The target is lysozyme: MDGNSVASGMTITAEKSSELLKEDLQWVEDAISSLVRVPLNQNQYDALCSLIFNIGKSAFAGSTVLRQLNLKNYQAAADAFLLWKKAGKDPDILLPRRRRERALFLS

The starting antibody Fv, numbered sequentially along each chain, is: VH: QVQLQQSGDDLVKPGASVKLSCKASGYTFTDNVIDWIKQRPGQGLEWIGRIFPKTGRVYYNEIFKGKATLTVDISSSTAYIQLSSLSSEDSAVYFCARFTGFIGGMDYWGQGTSVTVSS VL: DIQMTQSPASLSASVGETVTITCRTSGDISWELAWYQQKQGKSPQLLVYNINNLADGVPSRFSGSGSVTQYTLKISSLQPEDFGNYYCQHDHRFRATFGGGTKVEIK

Predicted starting complex, target first:
């Protein structure tokens, strides 16, 4: 009888949780489709999604990553991921993440 | 030259629906997106939503969900807005505009379509 | 949710004066902040994009600036053709928000 206080802290269903995750990624996918003018394989796409989700659409739009990518300079675009390494006062905190994303892009 | 040509003004009755058009020319329609903006007489600009012709994806201002429906016809390079259950609050000029993510803004605007809802 | 407040709501100035219009946000926004001019009975026209870049054909007496939560449009040496309404606009993850507008009247 007395589990009723659980309703105020309701656990979202797995199906609804998956729907919410898709909505969170929608703008990332739309950033790629509206800004990238060159072919991407799945690994390149996934690496760009990870970068854009982290740095945001505006930063990506003005990035060396996008500029090089739209020139079909895929290696230079991959290397430019490493420029996005600073957060707060730590100049390199994101560098391990950027290196993993670069490796995925090139794989 | 980029141009957005909007359909002519409408006088409509309360409770009806209206569908407005925005024909694009001078660029590749699927490479950019179309925004719709409402402006009531003497009022400011109010963003309705954004449609991506390439994918059909639509982003709505929450207050226009259920009121506005955005669609495109790629073959005619035309965007549409349908406004339903019209009331006096819907009397306004409706603009279409081209949005580009490279600028993050609306660089070309249609001339606007005036919708008047009268009893 | 990012709130936008534009000020002043209206101003009067003489030809040749310099005026400033301010847009404030409730939190950090993306770099995608734009300014539009709308003359009476006309469509809006893009003046400034990405905070401080002039759109093509816009006179150099217009300039944009700002960061974080405060952004300005400056009109130096006001001309008769500059009266009208001005709007800021922010784009966040492909959802746009307009400021409330500023009416600029010539004395």
């Amino acid at each position: 009888m007395d589990g009723n206080s659980v309703a105020s802290g309701m656990t979202i269903t797995a199906e609804k949780s998956s729907e919410l995750l898709k909505e969170d990624l929608q703008w990332v996918e739309d950033a790629i489709s509206s800004l990238v003018r060159v072919p991407l394989n799945q690994n390149q796409y996934d690496a760009l999604c990870s970068l854009i989700f982290n740095i945001g659409k505006s930063a990506f739009a003005g990035s060396t990553v996008l500029r090089q990518l739209n020139l079909k300079n895929y290696q230079a675009a991959a290397d430019a991921f490493l420029l996005w390494k600073k957060a707060g006062k730590d100049p390199d905190i994101l560098l391990p993440r950027r290196r993993r994303e670069r490796a995925l892009f090139l794989s | 030259q980029v141009q957005l040509q909007q359909s002519g003004d409408d006088l409509v009755k309360p409770g009806a629906s209206v569908k407005l058009s925005c024909k694009a020319s001078g660029y590749t329609f699927t490479d950019n997106v179309i925004d719709w903006i409402k402006q009531r007489p003497g009022q400011g600009l109010e963003w309705i939503g954004r449609i991506f012709p390439k994918t059909g994806r639509v982003y709505y201002n929450e207050i226009f969900k259920g009121k506005a429906t955005l669609t495109v016809d790629i073959s005619s390079s035309t965007a549409y807005i349908q406004l339903s259950s019209l009331s006096s609050e819907d009397s306004a000029v409706y603009f279409c505009a081209r949005f580009t993510g490279f600028i993050g803004g609306m660089d070309y605007w249609g001339q606007g379509t005036s919708v008047t809802v009268s009893s | 949710d990012i709130q936008m407040t534009q000020s002043p709501a209206s101003l009067s100035a003489s030809v040749g004066e310099t005026v400033t219009i301010t847009c404030r946000t409730s939190g950090d926004i993306s770099w995608e902040l734009a300014w539009y001019q709308q003359k009476q009975g006309k469509s809006p026209q893009l003046l400034v994009y990405n905070i401080n870049n002039l759109a093509d054909g816009v006179p150099s007496r217009f300039s944009g600036s700002g960061s974080v939560t405060q952004y300005t449009l400056k009109i130096s040496s006001l001309q008769p053709e500059d009266f009208g309404n001005y709007y800021c606009q922010h784009d966040h993850r492909f959802r746009a928000t307009f400021g409330g507008g500023t009416k600029v009247e010539i004395k």

All structures here are computed, and the effect of each edit is inferred from prediction rather than measured.

The first step puts tyrosine in place of heavy Gly101, threonine in place of light Ser30 and tyrosine in place of light Phe94. Predicted affinity decreases. Light Tyr94 keeps the phenylalanine's contacts with lysozyme's Trp27, Asp30, Ala31 and Lys57, and light position 30 stays off the target. Heavy Gly101 only grazes lysozyme's Leu35 and Ala61, whereas the tyrosine leans on Ser34, and heavy Asp31 loses its backbone hydrogen bond to the target's Arg37. The added bulk may unsettle the fit.

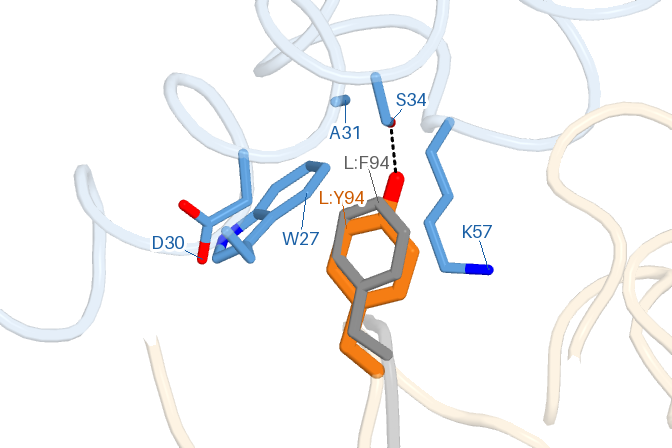
Tyrosine in place of light Phe94, with the old side chain gray, the new one orange, and lysozyme's Trp27, Asp30, Ala31 and Lys57 among the target residues in blue. In every panel, a dashed line is a polar contact in that particular model; the discussion ignores those that don't recur across predictions.

Next come aspartate in place of heavy Thr28, isoleucine in place of heavy Phe52 and tyrosine in place of light Trp31. The variant ranks far lower, with no reliable binding geometry. Of the original residues, heavy Phe52 does the most, lying against lysozyme's Asp30 and Ser34. Light Trp31 just brushes the target's Ser58, and heavy Thr28 makes no lasting contact. Losing the flat ring at heavy 52 is a plausible cause.

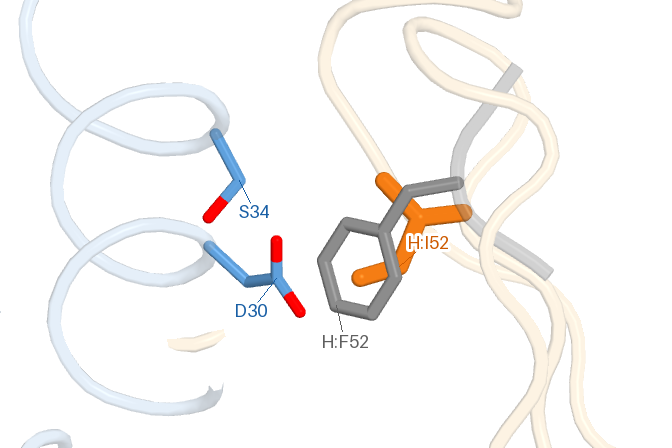
Isoleucine in place of heavy Phe52, beside lysozyme's Asp30 and Ser34.

Aspartate in place of heavy Tyr59, glutamate in place of light Arg93 and tryptophan in place of light Phe94 are together disfavored by the calculation. Heavy Tyr59 rests on lysozyme's Gln26 and Asp30 and hydrogen-bonds to the latter. The aspartate instead sets a negative charge beside that acid, where repulsion is likely, and heavy Arg57 loses its salt bridge to the target's Glu29. Light Glu93 still touches lysozyme's Trp27, and light Trp94 adds a hydrogen bond to its backbone, apparently too little to compensate.

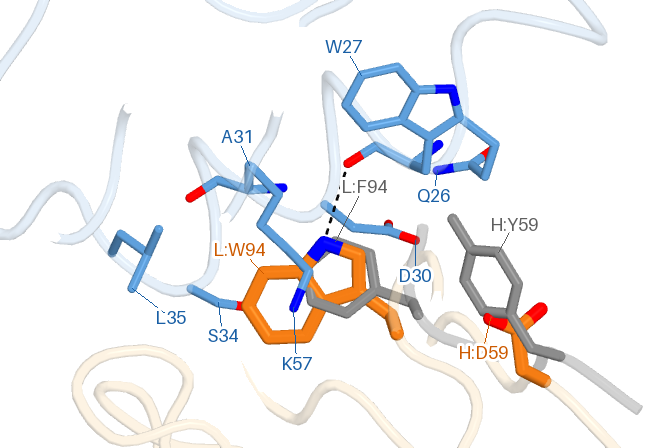
Tryptophan in place of light Phe94 and aspartate in place of heavy Tyr59, near lysozyme's Gln26, Trp27, Asp30 and Lys57.

With proline in place of heavy Arg57, leucine in place of heavy Phe102 and phenylalanine in place of light Glu32, predicted affinity falls sharply, and the antibody cannot be placed with confidence. In the parent sequence, heavy Arg57 pairs with lysozyme's Glu29 and Asp30, light Glu32 pairs with its Lys57, and heavy Phe102 covers its Leu35, Arg37 and Leu66. Removing those charges or shrinking the hydrophobic ring could each be costly.

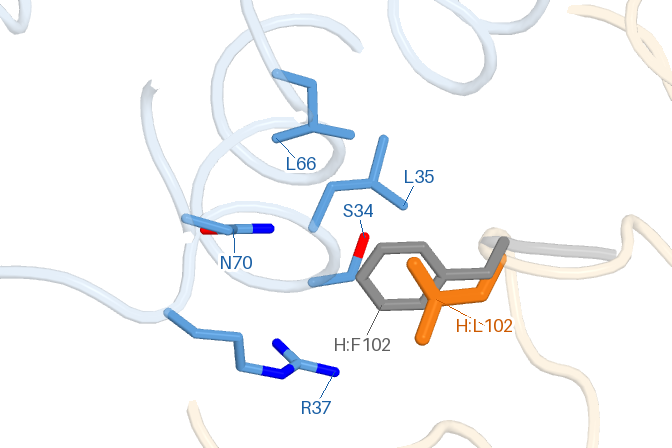
Leucine in place of heavy Phe102, overlaid on the parent pose near lysozyme's Leu35, Arg37 and Leu66.

The next step tries tyrosine in place of heavy Asp31, lysine in place of light Asp91 and arginine in place of light Phe94. The calculation strongly disfavors it and settles on no clear complex. Light Asp91 normally forms a salt bridge with lysozyme's Lys57, which light Phe94 also touches, so the edits would crowd positive charge around a positive residue. Heavy Asp31 bonds through its backbone, making that edit harder to judge.

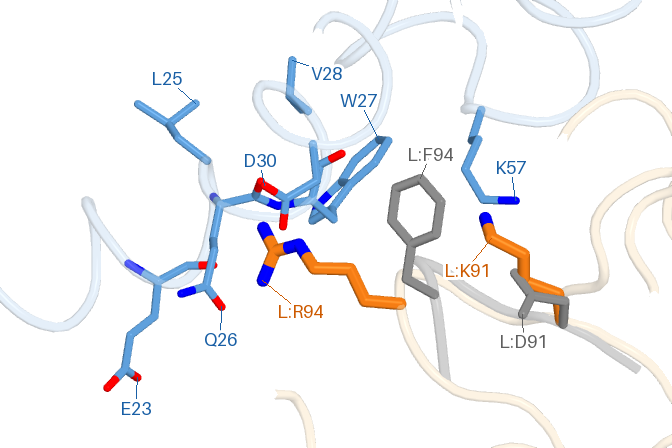
Arginine in place of light Phe94 and lysine in place of light Asp91, overlaid on the parent pose near lysozyme's Trp27, Asp30 and Lys57.

Isoleucine in place of heavy Phe52, paired with proline in place of heavy Gly101, ranks lower. The isoleucine reaches lysozyme's Asp30 but no longer its Ser34, while the proline settles against Ser34 and Leu35. The light chain gains some contact, but heavy Asp31 and Arg57 lose their bonds to the target's Arg37 and Glu29, respectively. This step alone cannot separate the two edits.

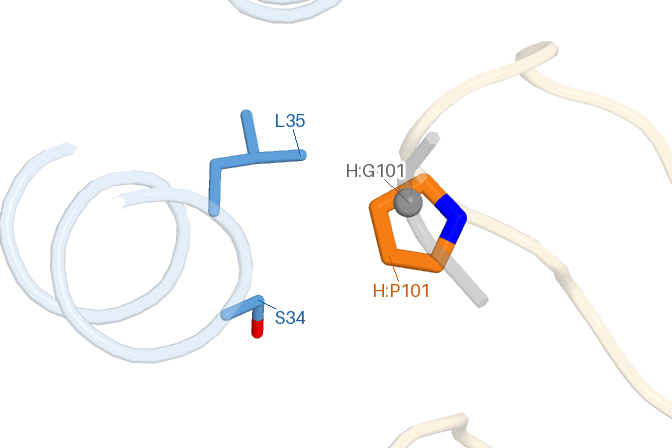
Proline in place of heavy Gly101, beside lysozyme's Ser34 and Leu35.

Lysine in place of heavy Arg57 and tyrosine in place of light Trp31 bring a large decrease in predicted affinity, leaving the binding geometry uncertain. Lysine keeps the charge but lacks arginine's broad guanidinium group, which may be needed to engage lysozyme's Glu29 and Asp30. Light Tyr31 has now appeared in both this variant and another that fared as badly, so it also remains suspect.

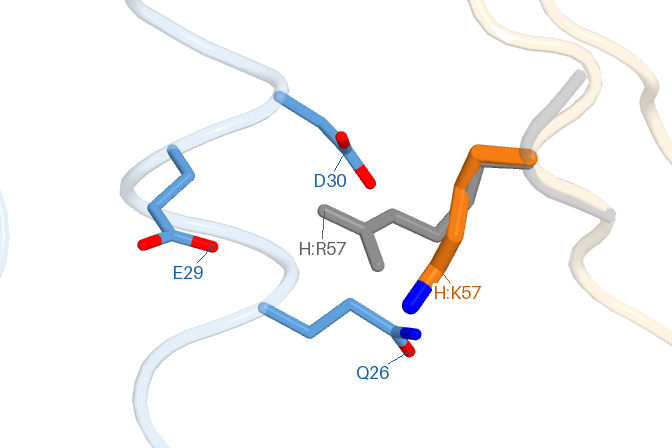
Lysine in place of heavy Arg57, overlaid on the parent pose near lysozyme's Gln26, Glu29 and Asp30.

With arginine in place of light Ser30 and asparagine in place of light Trp31, the ranking is essentially unchanged. The arginine reaches the backbone of lysozyme's Asn54 with a new hydrogen bond, while the asparagine gives up the tryptophan's faint contact with its Ser58. Light Glu32 gains a bond to the backbone of that serine, and heavy Asp31 loses its bond to the target's Arg37. These shifts may cancel, and the parent sequence stays.

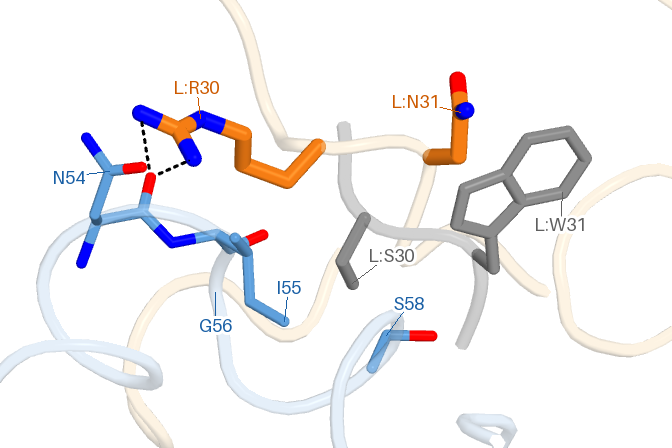
Arginine in place of light Ser30 and asparagine in place of light Trp31, near lysozyme's Asn54 and Ser58.

Asparagine goes in place of both light Arg93 and light Phe94. This ranks far lower and yields no dependable model of the complex. Both original side chains lie against lysozyme's Trp27, and the phenylalanine extends over its Asp30, Ala31 and Lys57. Short, polar amides are probably poor cover for this partly hydrophobic patch.

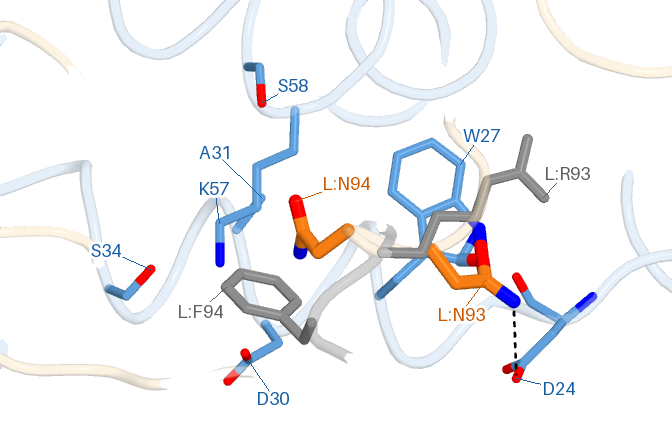
Asparagine in place of light Phe94 and light Arg93, near lysozyme's Trp27, Asp30, Ala31 and Lys57.

Leucine in place of heavy Gly101 and lysine in place of light Arg93 leave predicted affinity about level. The leucine meets lysozyme's Ala31, Ser34 and Leu35, and the lysine keeps the contact with its Trp27 while adding a salt bridge to its Asp24. However, heavy Phe102 moves off the target's Leu35 toward Ala61 and Gly62, and the bonds to its Arg37 and Glu29 disappear. New contacts seem to be traded for old ones, and neither edit is kept.

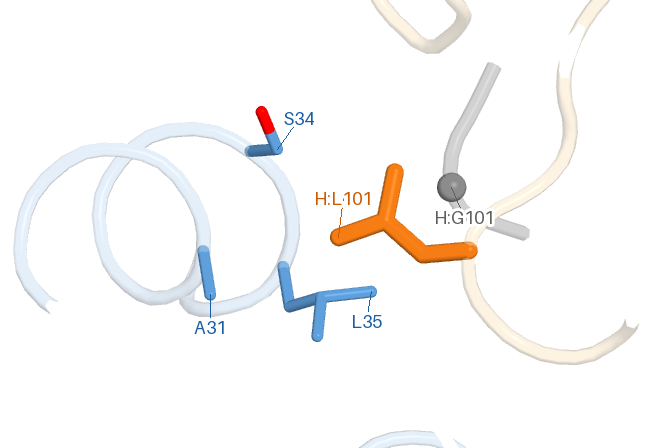
Leucine in place of heavy Gly101, beside lysozyme's Ala31, Ser34 and Leu35.

In the light chain, aspartate in place of Ser30, phenylalanine in place of Trp31 and valine in place of Phe94 are heavily disfavored, and the predicted placement is unreliable. Light positions 30 and 31 contribute little direct contact, which points toward the valine. It is hydrophobic, but probably too short to span lysozyme's Trp27 and Lys57 as the ring does.

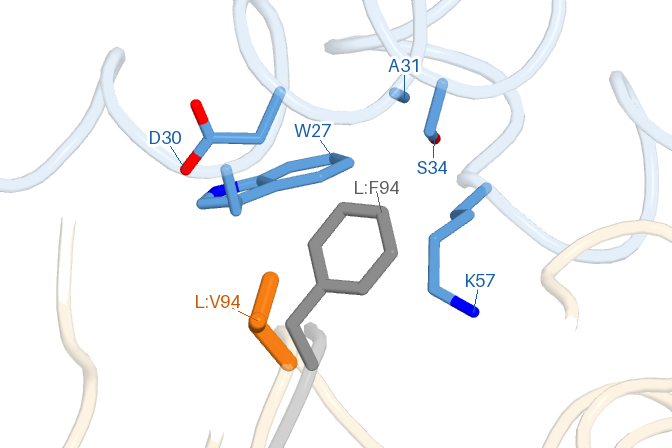
Valine in place of light Phe94, overlaid on the parent pose near lysozyme's Trp27, Ala31 and Lys57.

Another step combines isoleucine in place of heavy Phe52 with asparagine in place of light Trp31. Predicted affinity decreases. Again the isoleucine touches lysozyme's Asp30 and misses its Ser34, and the asparagine stays clear of the target. Despite new hydrogen bonds elsewhere, heavy Arg57 lets go of lysozyme's Glu29 and heavy Phe102 leaves its Leu35. Every variant with heavy Ile52 has ranked lower, suggesting that the aromatic ring matters.

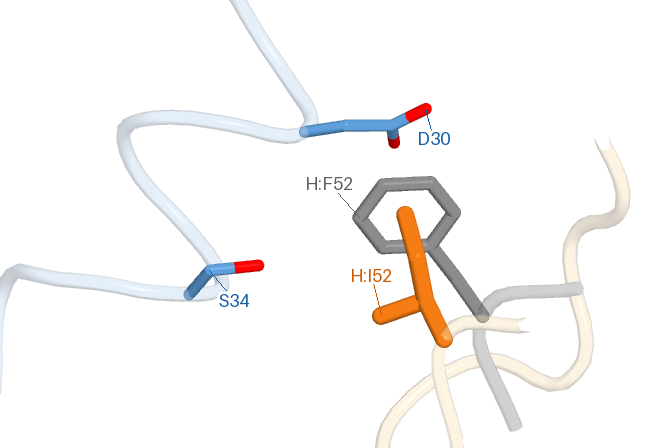
Isoleucine in place of heavy Phe52, shown with lysozyme's Asp30 and Ser34.

Isoleucine in place of heavy Gly101, proline in place of light Glu32 and lysine in place of light Arg93 rank far below the parent sequence. The isoleucine touches lysozyme's Leu35, and the lysine stays on its Trp27. The proline still meets the target's Ser58 but cannot replace the glutamate's salt bridge to Lys57. That lost charge pair is the likeliest explanation, although proline could also distort the loop.

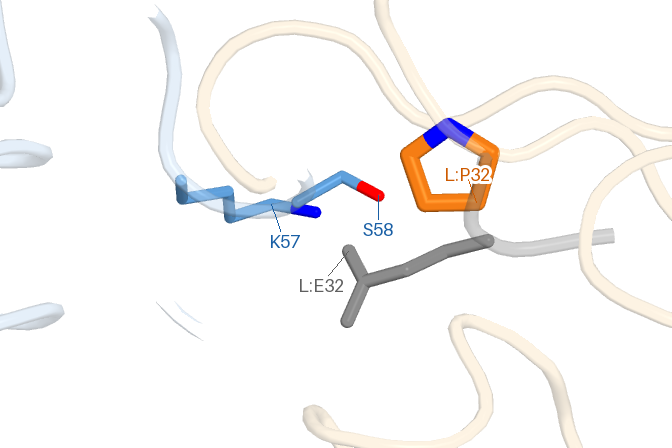
Proline in place of light Glu32, beside lysozyme's Lys57 and Ser58.

Given methionine in place of heavy Tyr59 and serine in place of light Glu32, predicted affinity drops steeply and no convincing complex emerges. Methionine has no hydroxyl to offer lysozyme's Asp30, and serine has no charge for its Lys57. Either loss could matter, though every variant lacking light Glu32 has ranked far lower.

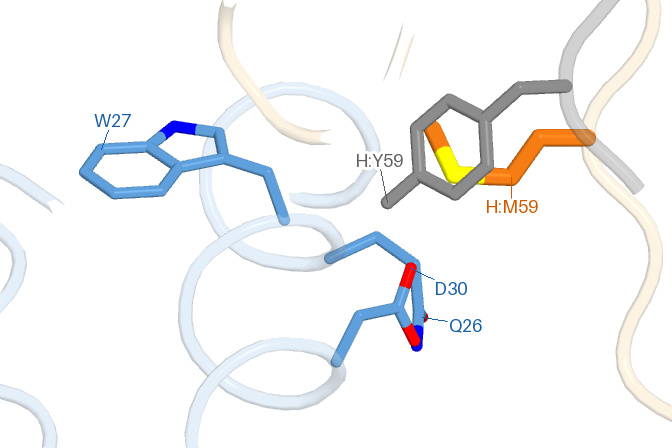
Methionine in place of heavy Tyr59, near lysozyme's Gln26, Trp27 and Asp30.

Proline in place of heavy Gly101, this time alone, is favored by the calculation and gives a new parent sequence. Where glycine hardly meets the surface, the compact ring sits against lysozyme's Ser34 and Leu35. Leucine also reached those residues without a net gain, so proline may help as well by stiffening the heavy chain's third binding loop. The result further implicates heavy Ile52 in the earlier pairing with this proline.

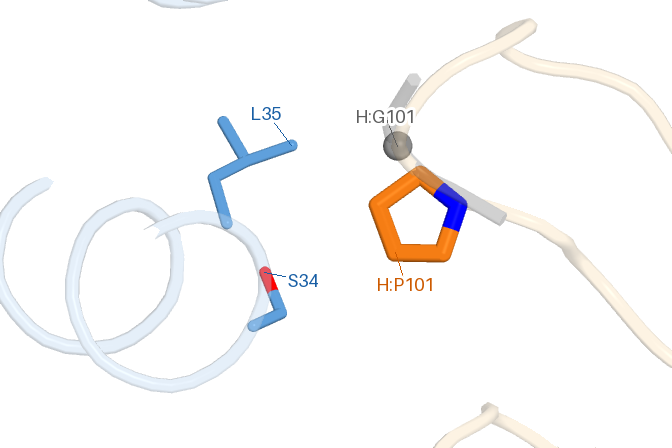
Proline in place of heavy Gly101, shown with lysozyme's Ser34 and Leu35.

Onto that sequence go histidine in place of heavy Val33, threonine in place of heavy Gly104 and phenylalanine in place of light His92. Predicted affinity increases, and all three are carried forward. None of the old residues holds a lasting contact. Now heavy His33 hydrogen-bonds to lysozyme's Ser34 and heavy Thr104 to its Ser58, while light Phe92 stays off the target. Light Glu32 engages lysozyme's Lys57 more fully, though heavy Arg57 loses its bridge to Glu29. Polar partners for the serines plausibly help, but no edit is isolated.

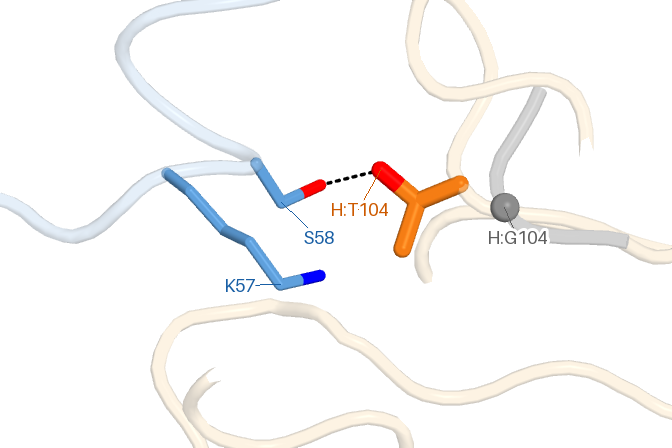
Threonine in place of heavy Gly104, beside lysozyme's Lys57 and Ser58.

Isoleucine in place of heavy Val58 and asparagine in place of light Trp31 rank higher than the parent sequence, and both are kept. Neither new residue makes a sustained contact with lysozyme, and the tryptophan's light touch on its Ser58 is gone. The contacts do not explain this gain.

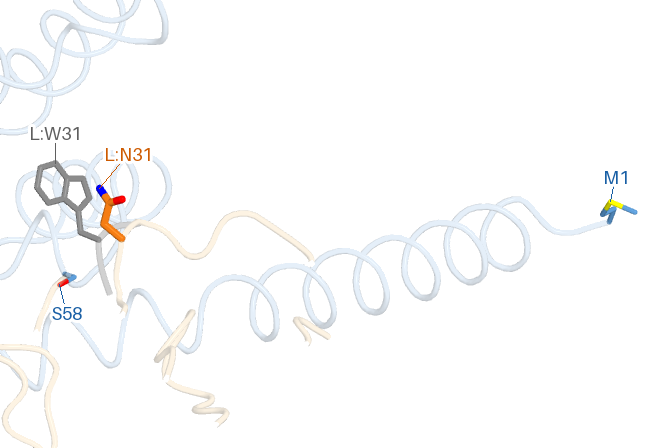
Asparagine in place of light Trp31, near lysozyme's Met1 and Ser58.

The best design carries heavy His33, Ile58, Pro101 and Thr104 with light Asn31 and Phe92. It ranks far above the start and has a confidently predicted interface: VH: QVQLQQSGDDLVKPGASVKLSCKASGYTFTDNHIDWIKQRPGQGLEWIGRIFPKTGRIYYNEIFKGKATLTVDISSSTAYIQLSSLSSEDSAVYFCARFTPFITGMDYWGQGTSVTVSS VL: DIQMTQSPASLSASVGETVTITCRTSGDISNELAWYQQKQGKSPQLLVYNINNLADGVPSRFSGSGSVTQYTLKISSLQPEDFGNYYCQHDFRFRATFGGGTKVEIK

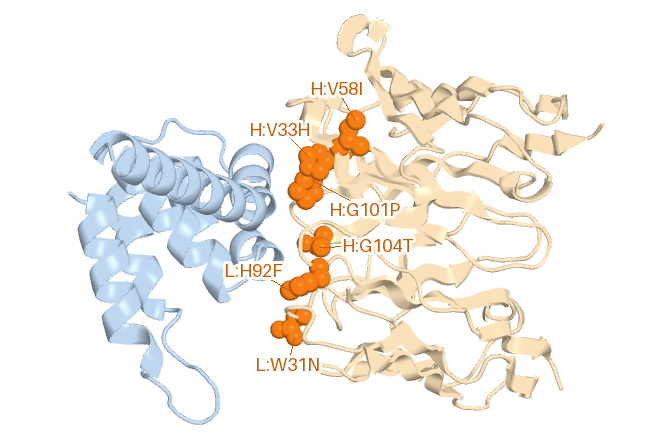
The whole final complex, with lysozyme pale blue, the antibody pale orange and the side chains that differ from the start as orange spheres.

Against this largely helical face of lysozyme, the predictions favor complementary charges set among aromatic rings. The target's Asp30 is met by arginine at heavy 57, a hydrogen-bonding tyrosine at heavy 59 and phenylalanine at heavy 52. Its Lys57 is best served by acids at light 32 and 91. Phenylalanine at light 94 covers lysozyme's Trp27 and Ala31, helped by a long side chain at light 93, and phenylalanine at heavy 102 covers its Leu35, Arg37 and Leu66.

The calculation also favors proline at heavy 101, the only edit tested alone, and a combination that gives lysozyme's Ser34 and Ser58 hydrogen-bond partners at heavy 33 and 104. It disfavors variants that put an acid beside the target's Asp30, bring positive charge toward its Lys57, remove light Glu32 or heavy Arg57, or trade the central aromatic rings for smaller side chains.